# Side-chain preferences of a nanobody against a fish CARD domain-containing protein

The site posed a problem of mixed chemistry. Charged and polar groups lay beside aliphatic and aromatic side chains, across helices and loops, so a binder had to cover nonpolar surface without leaving buried polar groups unpaired. The target was a CARD domain-containing protein from Clupeocephala, possibly represented by a single domain, and the binder was a nanobody (VHH). All structures and outcomes here were computed, and none came from an assay.

Target sequence: MNKMESSEDSAQFVDKYMPQLIQRVTMVMPIADELLAEDMIHEEMYSNISAARTNQSKMRELFKALHSGGNKVKSTFLSTLRENEPNLVQDLVIALTKSPLYVIVFINYIFFFSHL

Starting nanobody: QVQLVESGGGLVQAGGSLRLSCAVSGRTIRGFLVGWFRQAPGKEREFVAGIVVFIDMTYVADSAKGRFTISRDNAKNSVYLQMDSLKPEDTALYYCAAGEIDLADDDDDDEEEDYWGQGTQVTVSS

Residues are numbered sequentially along each chain, not by an antibody scheme. Mutations always refer to the nanobody, and each variant was compared with the parent sequence, the best design up to that point.

## 1. L33→T, D105→N, D114→S

Combining L33→T in CDR1 with D105→N and D114→S in CDR3 was predicted to be tolerated but brought no gain, and the parent sequence stayed. Position 33 exchanged packing on target L101 and Y102 for target F106. The shorter S114 lost the aspartate's hydrogen bonds to target S99 and the L101 backbone, while position 105 only grazed target K16 in either form. New packing between nanobody M57 and target Q90 may have offset some of the losses.

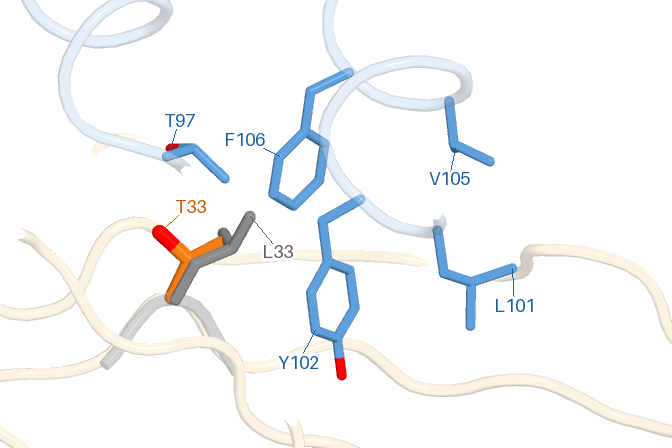
L33→T near target L101, Y102 and F106, with the old side chain gray, the new one orange and target residues blue. In every panel, a dashed line is a polar contact in that particular model; the text counts only contacts that most of the models share.

## 2. R30→S

With R30→S in CDR1, the modelled interface improved, and the variant became the parent sequence. Arginine had formed a salt bridge with target D9; serine hydrogen-bonded to the same residue and packed against target S6. A compact donor may fit this helix surface better than a long cation that must be immobilized to pair.

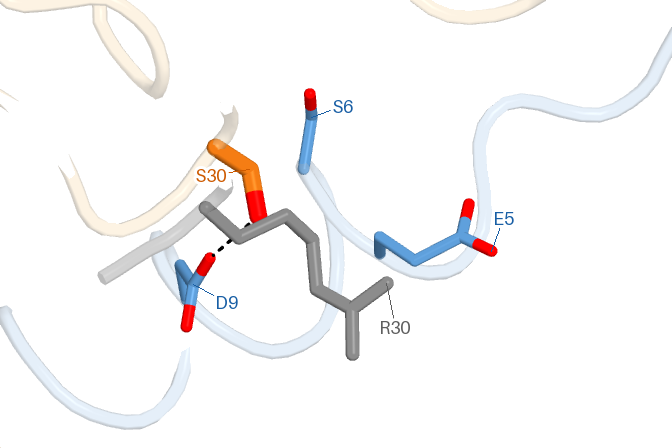
R30→S beside target E5, S6 and D9.

## 3. T58→V, I101→L, A104→S

The variant carrying T58→V in CDR2 and I101→L and A104→S in CDR3 was a better predicted binder, and all three mutations were kept. Position 58 had no persistent target contact in either form, and position 101 remained against target L96. Position 104 gained a backbone hydrogen bond to target K16. In the framework, N74 engaged target N2 and W116 reached target L101. No single mutation could be credited.

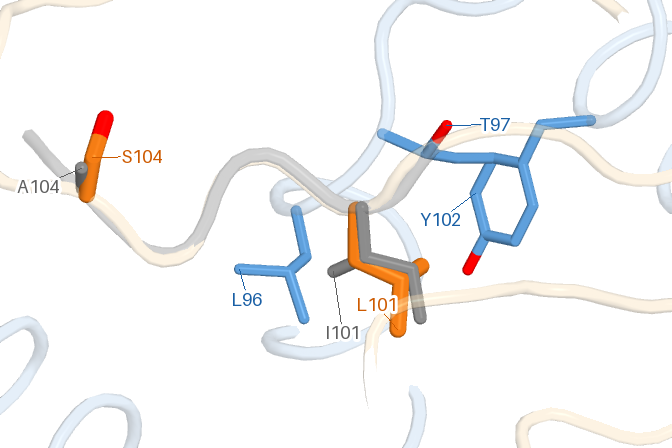
I101→L and A104→S with target L96, T97 and Y102.

## 4. S30→K

S30→K was predicted to bind more weakly and was discarded. Lysine gave up the hydrogen bond to target D9 for one to the backbone of target E5, and nanobody T28 and N74 lost their contacts with target E5 and N2, respectively. As with arginine, length may have outweighed the appeal of a positive charge near acidic residues.

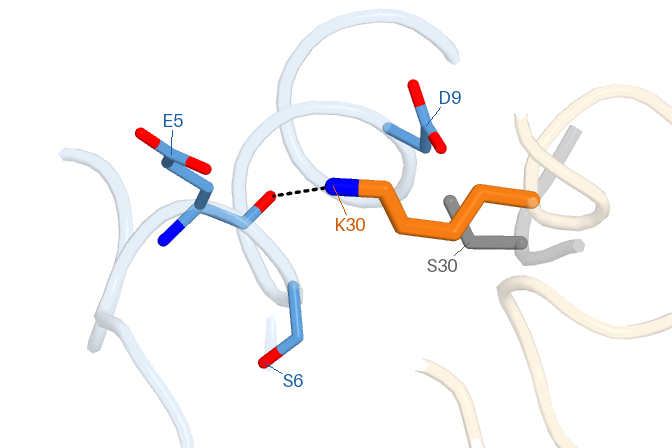
S30→K beside target E5, S6 and D9.

## 5. F54→Y

F54→Y in CDR2 was predicted to be severely damaging and was rejected. Phenylalanine had nestled among target D9, S10, F13, L78 and L96, whereas the tyrosine variant could not be placed reliably on the target. The pocket probably lacked the room or the hydrogen-bonding partner for an added hydroxyl.

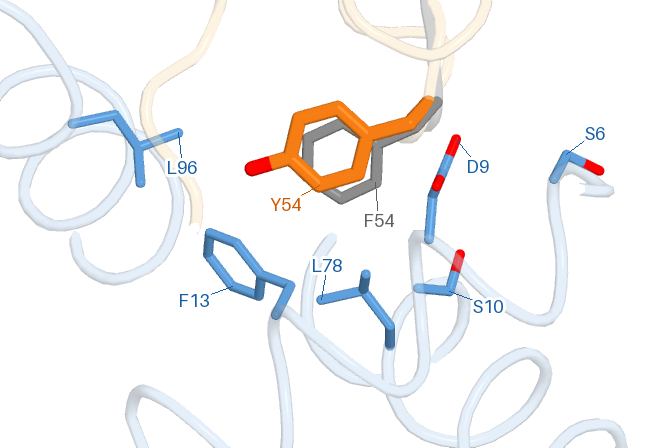
F54→Y among target D9, S10, F13, L78 and L96.

## 6. Y59→L

Y59→L in CDR2 left predicted binding essentially unchanged and was not adopted. Tyrosine had packed on target F106, and leucine reached both F106 and Y109. At this stage, an aliphatic side chain apparently covered the aromatic patch about as well as a ring.

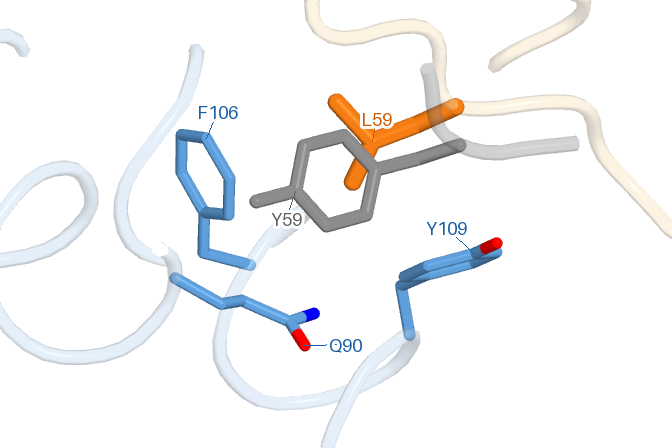
Y59→L near target Q90, F106 and Y109.

## 7. T28→G

The calculation was indifferent to T28→G in CDR1, so threonine remained. Removing the side chain nearly abolished its contact with target E5, but nanobody S30 packed there instead, possibly compensating.

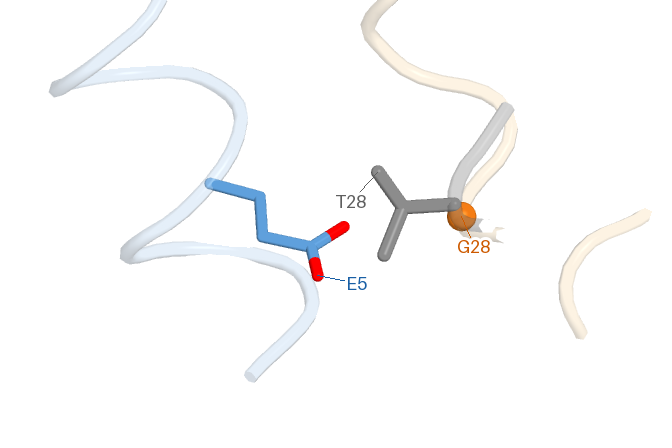
T28→G beside target E5.

## 8. A97→F, G99→I, E112→D

Together, the CDR3 mutations A97→F, G99→I and E112→D were predicted to be advantageous, and they were carried forward. Glycine had only brushed target S99, whereas isoleucine packed against target T97, S99 and L101. F97 made marginal contact, and neither acid at position 112 engaged the target consistently.

The binding pose also shifted. In CDR2, D56 and M57 left target R82: D56 formed a backbone hydrogen bond with target S114, M57 reached target F111, and I55 reached target F113. Both the filled space at position 99 and this hold on the target's C-terminal loop could have contributed, but the mutations were not tested separately.

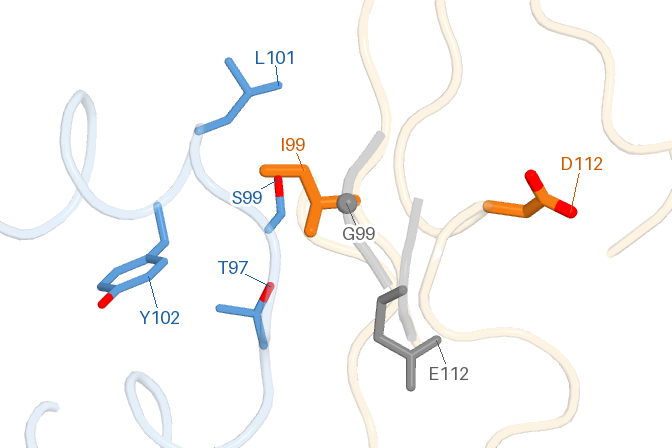
G99→I and E112→D with target T97, S99, L101 and Y102.

## 9. S30→Y

The calculation disfavored S30→Y, and serine was retained. The ring lay against target E5 and S6, but the hydrogen bond to target D9 disappeared. Serine had now outperformed arginine, lysine and tyrosine, suggesting that this position suited a donor close to the backbone.

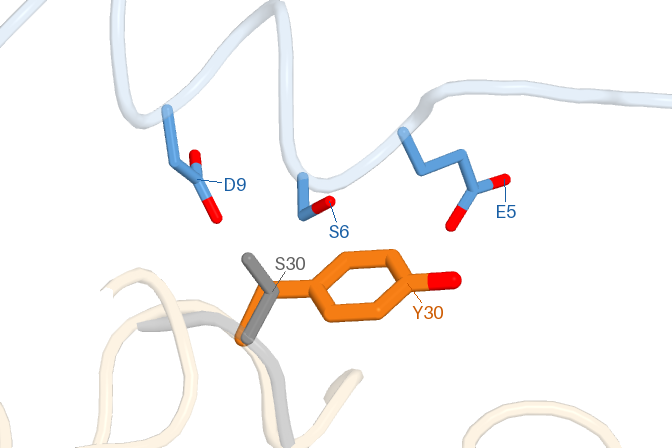
S30→Y beside target E5, S6 and D9.

## 10. F54→Y, Y59→F, L103→F

Combining F54→Y and Y59→F in CDR2 with L103→F in CDR3 gave a far poorer predicted binder, which was dropped. No dependable pose emerged. In the parent sequence, Y59 hydrogen-bonded to target Q90, which phenylalanine cannot do, and L103 packed on target D9, F13 and L96. Because F54→Y alone had already been severely damaging in the model, little could be inferred about the other two mutations.

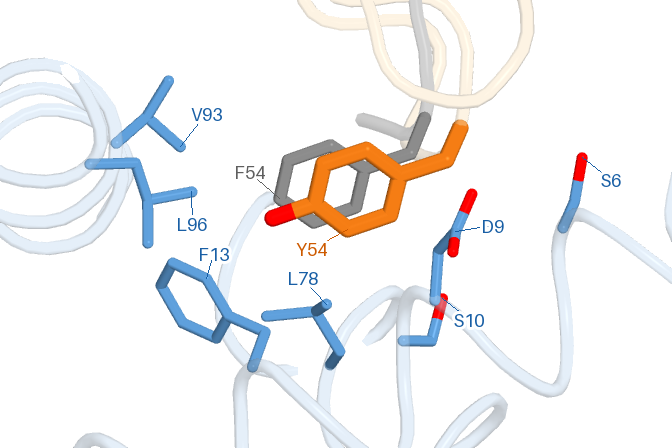
F54→Y with target D9, S10, F13, L78, V93 and L96.

## 11. L103→I

L103→I was predicted to bind more tightly and became the parent sequence. Isoleucine kept the packing on target D9 and F13 but exchanged target L96 for Q12. Since the two residues are isomers, the gain probably reflected shape, with the β-branched side chain fitting better along this helix.

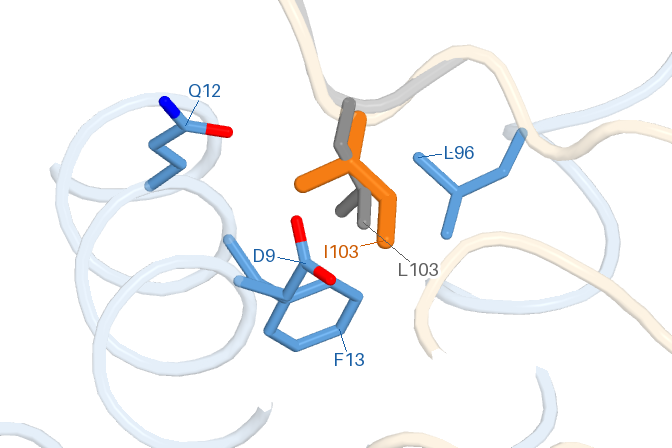
L103→I among target D9, Q12, F13 and L96.

## 12. D56→N

The modelled interface deteriorated with D56→N in CDR2, and aspartate was kept. The backbone hydrogen bond to target S114 gave way to one with target R82, while nanobody I55 lost target F113 and M57 lost both F111 and F113. The exchanged bonds involved the nanobody backbone, so the carboxylate may have acted indirectly, by setting the loop's position.

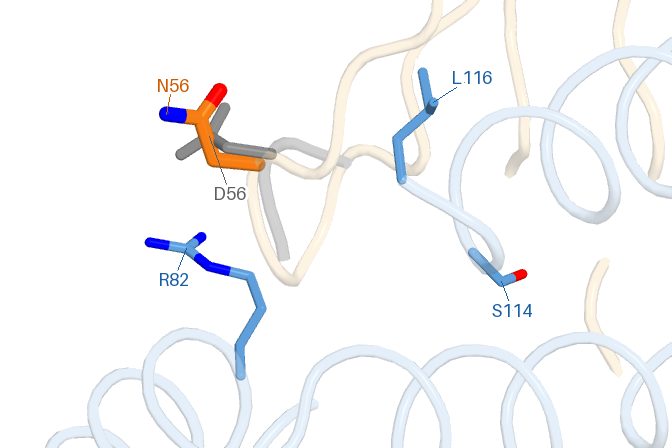
D56→N near target R82, S114 and L116.

## 13. F54→L, I103→Q, D112→E

The calculation strongly disfavored the combination of F54→L, I103→Q and D112→E, which was set aside. It yielded no trustworthy model of the complex. Leucine may have underfilled the F54 pocket, glutamine put a polar group where isoleucine had met target F13, and glutamate lengthened a side chain now resting on target K98. Their individual effects were unresolved.

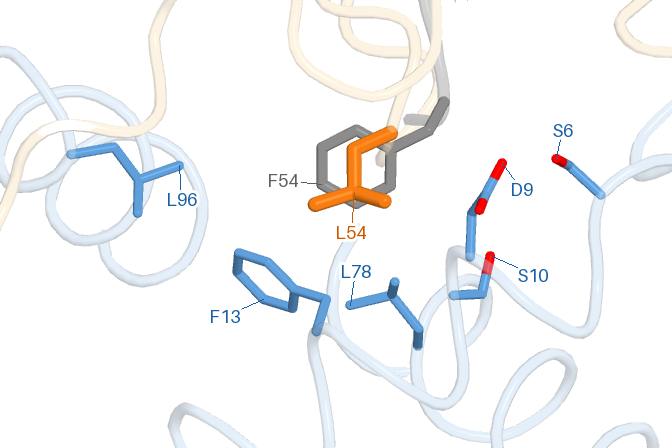
F54→L among target D9, S10, F13, L78 and L96.

## 14. V58→T

Reverting V58→T was predicted to weaken binding, so valine stayed. Although initially out of contact, V58 by now packed on target F112 and shared a backbone hydrogen bond with it. Threonine lost both interactions, and nanobody L33, F47 and V52 lost packing on target V105, Y109 and F106, respectively. Replacing a methyl with a hydroxyl probably made the side chain a poorer neighbor for the aromatic ring.

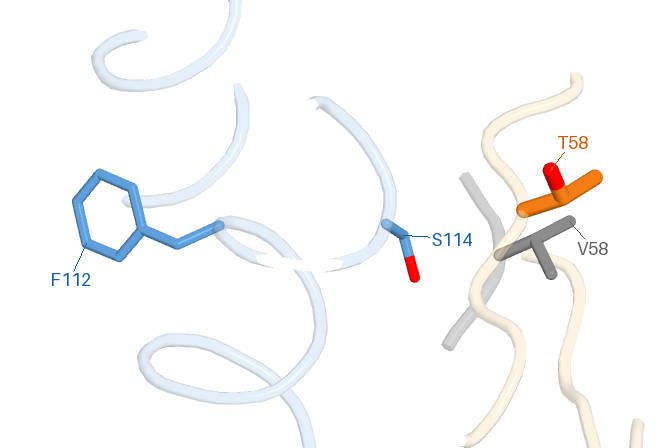
V58→T beside target F112 and S114.

## 15. D112→S

D112→S produced a poorer predicted binder and was not retained. Aspartate had lain against target K98, whereas serine hydrogen-bonded to target T97 and the S99 backbone. Despite these new bonds, nanobody F37, V52 and I55 lost packing on target I104, F106 and F113, respectively. A negative charge near the lysine may have helped to orient the nanobody, although no salt bridge was seen.

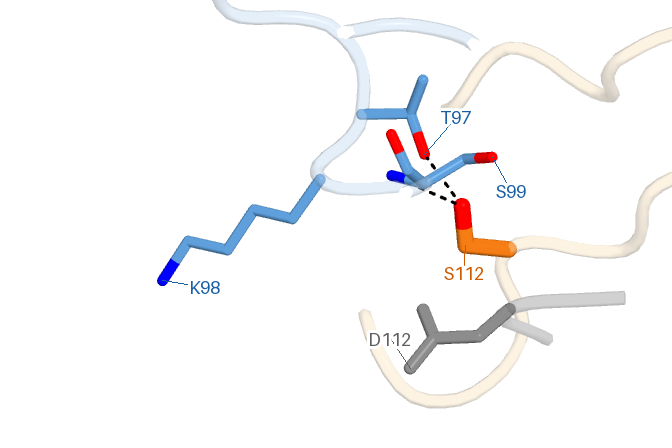
D112→S near target T97, K98 and S99.

## 16. V58→N, Y59→E, D112→S

With V58→N, Y59→E and D112→S together, the modelled interface deteriorated sharply, and the parent sequence was kept. N58 lost target F112. E59 still touched target F106 and Y109 but lost V105, F111 and the hydrogen bond to Q90, while S112 only skimmed target T97 and S99. Polar and charged groups on this hydrophobic face plausibly added to the penalty already seen for D112→S alone.

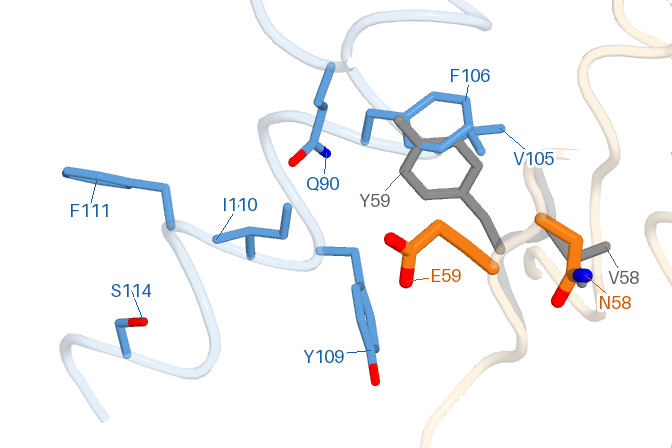
Y59→E and V58→N with target Q90, V105, F106, Y109 and F111.

## What the target wants from a binder

Variant 11 was the best design, a far better predicted binder than the starting nanobody, with a confidently modelled interface. It carried R30→S, T58→V, A97→F, G99→I, I101→L, L103→I, A104→S and E112→D.

Final sequence: QVQLVESGGGLVQAGGSLRLSCAVSGRTISGFLVGWFRQAPGKEREFVAGIVVFIDMVYVADSAKGRFTISRDNAKNSVYLQMDSLKPEDTALYYCFAIELDISDDDDDDEDEDYWGQGTQVTVSS

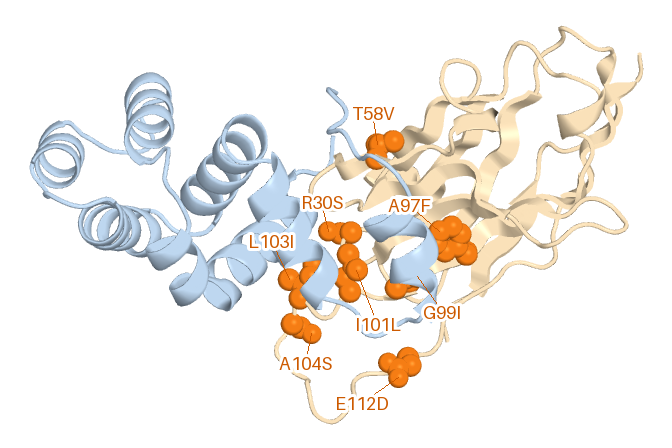
The final complex, with the target pale blue, the nanobody pale orange and side chains that differ from the start as orange spheres.

The predictions favored a hydrophobic interface centered on CDR2: phenylalanine at nanobody position 54 in the pocket of target F13, L78 and L96, valine at 58 against target F112, and aspartate at 56, with its backbone paired to target S114. Y59 covered the patch around target F106 and Y109, where leucine was tolerated before the pose shifted. Elsewhere, they favored a small donor at 30 for target D9, isoleucine at 103 against target F13, and aspartate over serine at 112 beside target K98. I99 packed on target T97 and L101, although its benefit was never isolated.

The calculations argued against tyrosine at 54, long or bulky residues at 30, asparagine at 56 and polar residues at 58. Even near-identical side chains were predicted to be damaging when they loosened the hold of CDR2 on the target's aromatic C-terminal loop.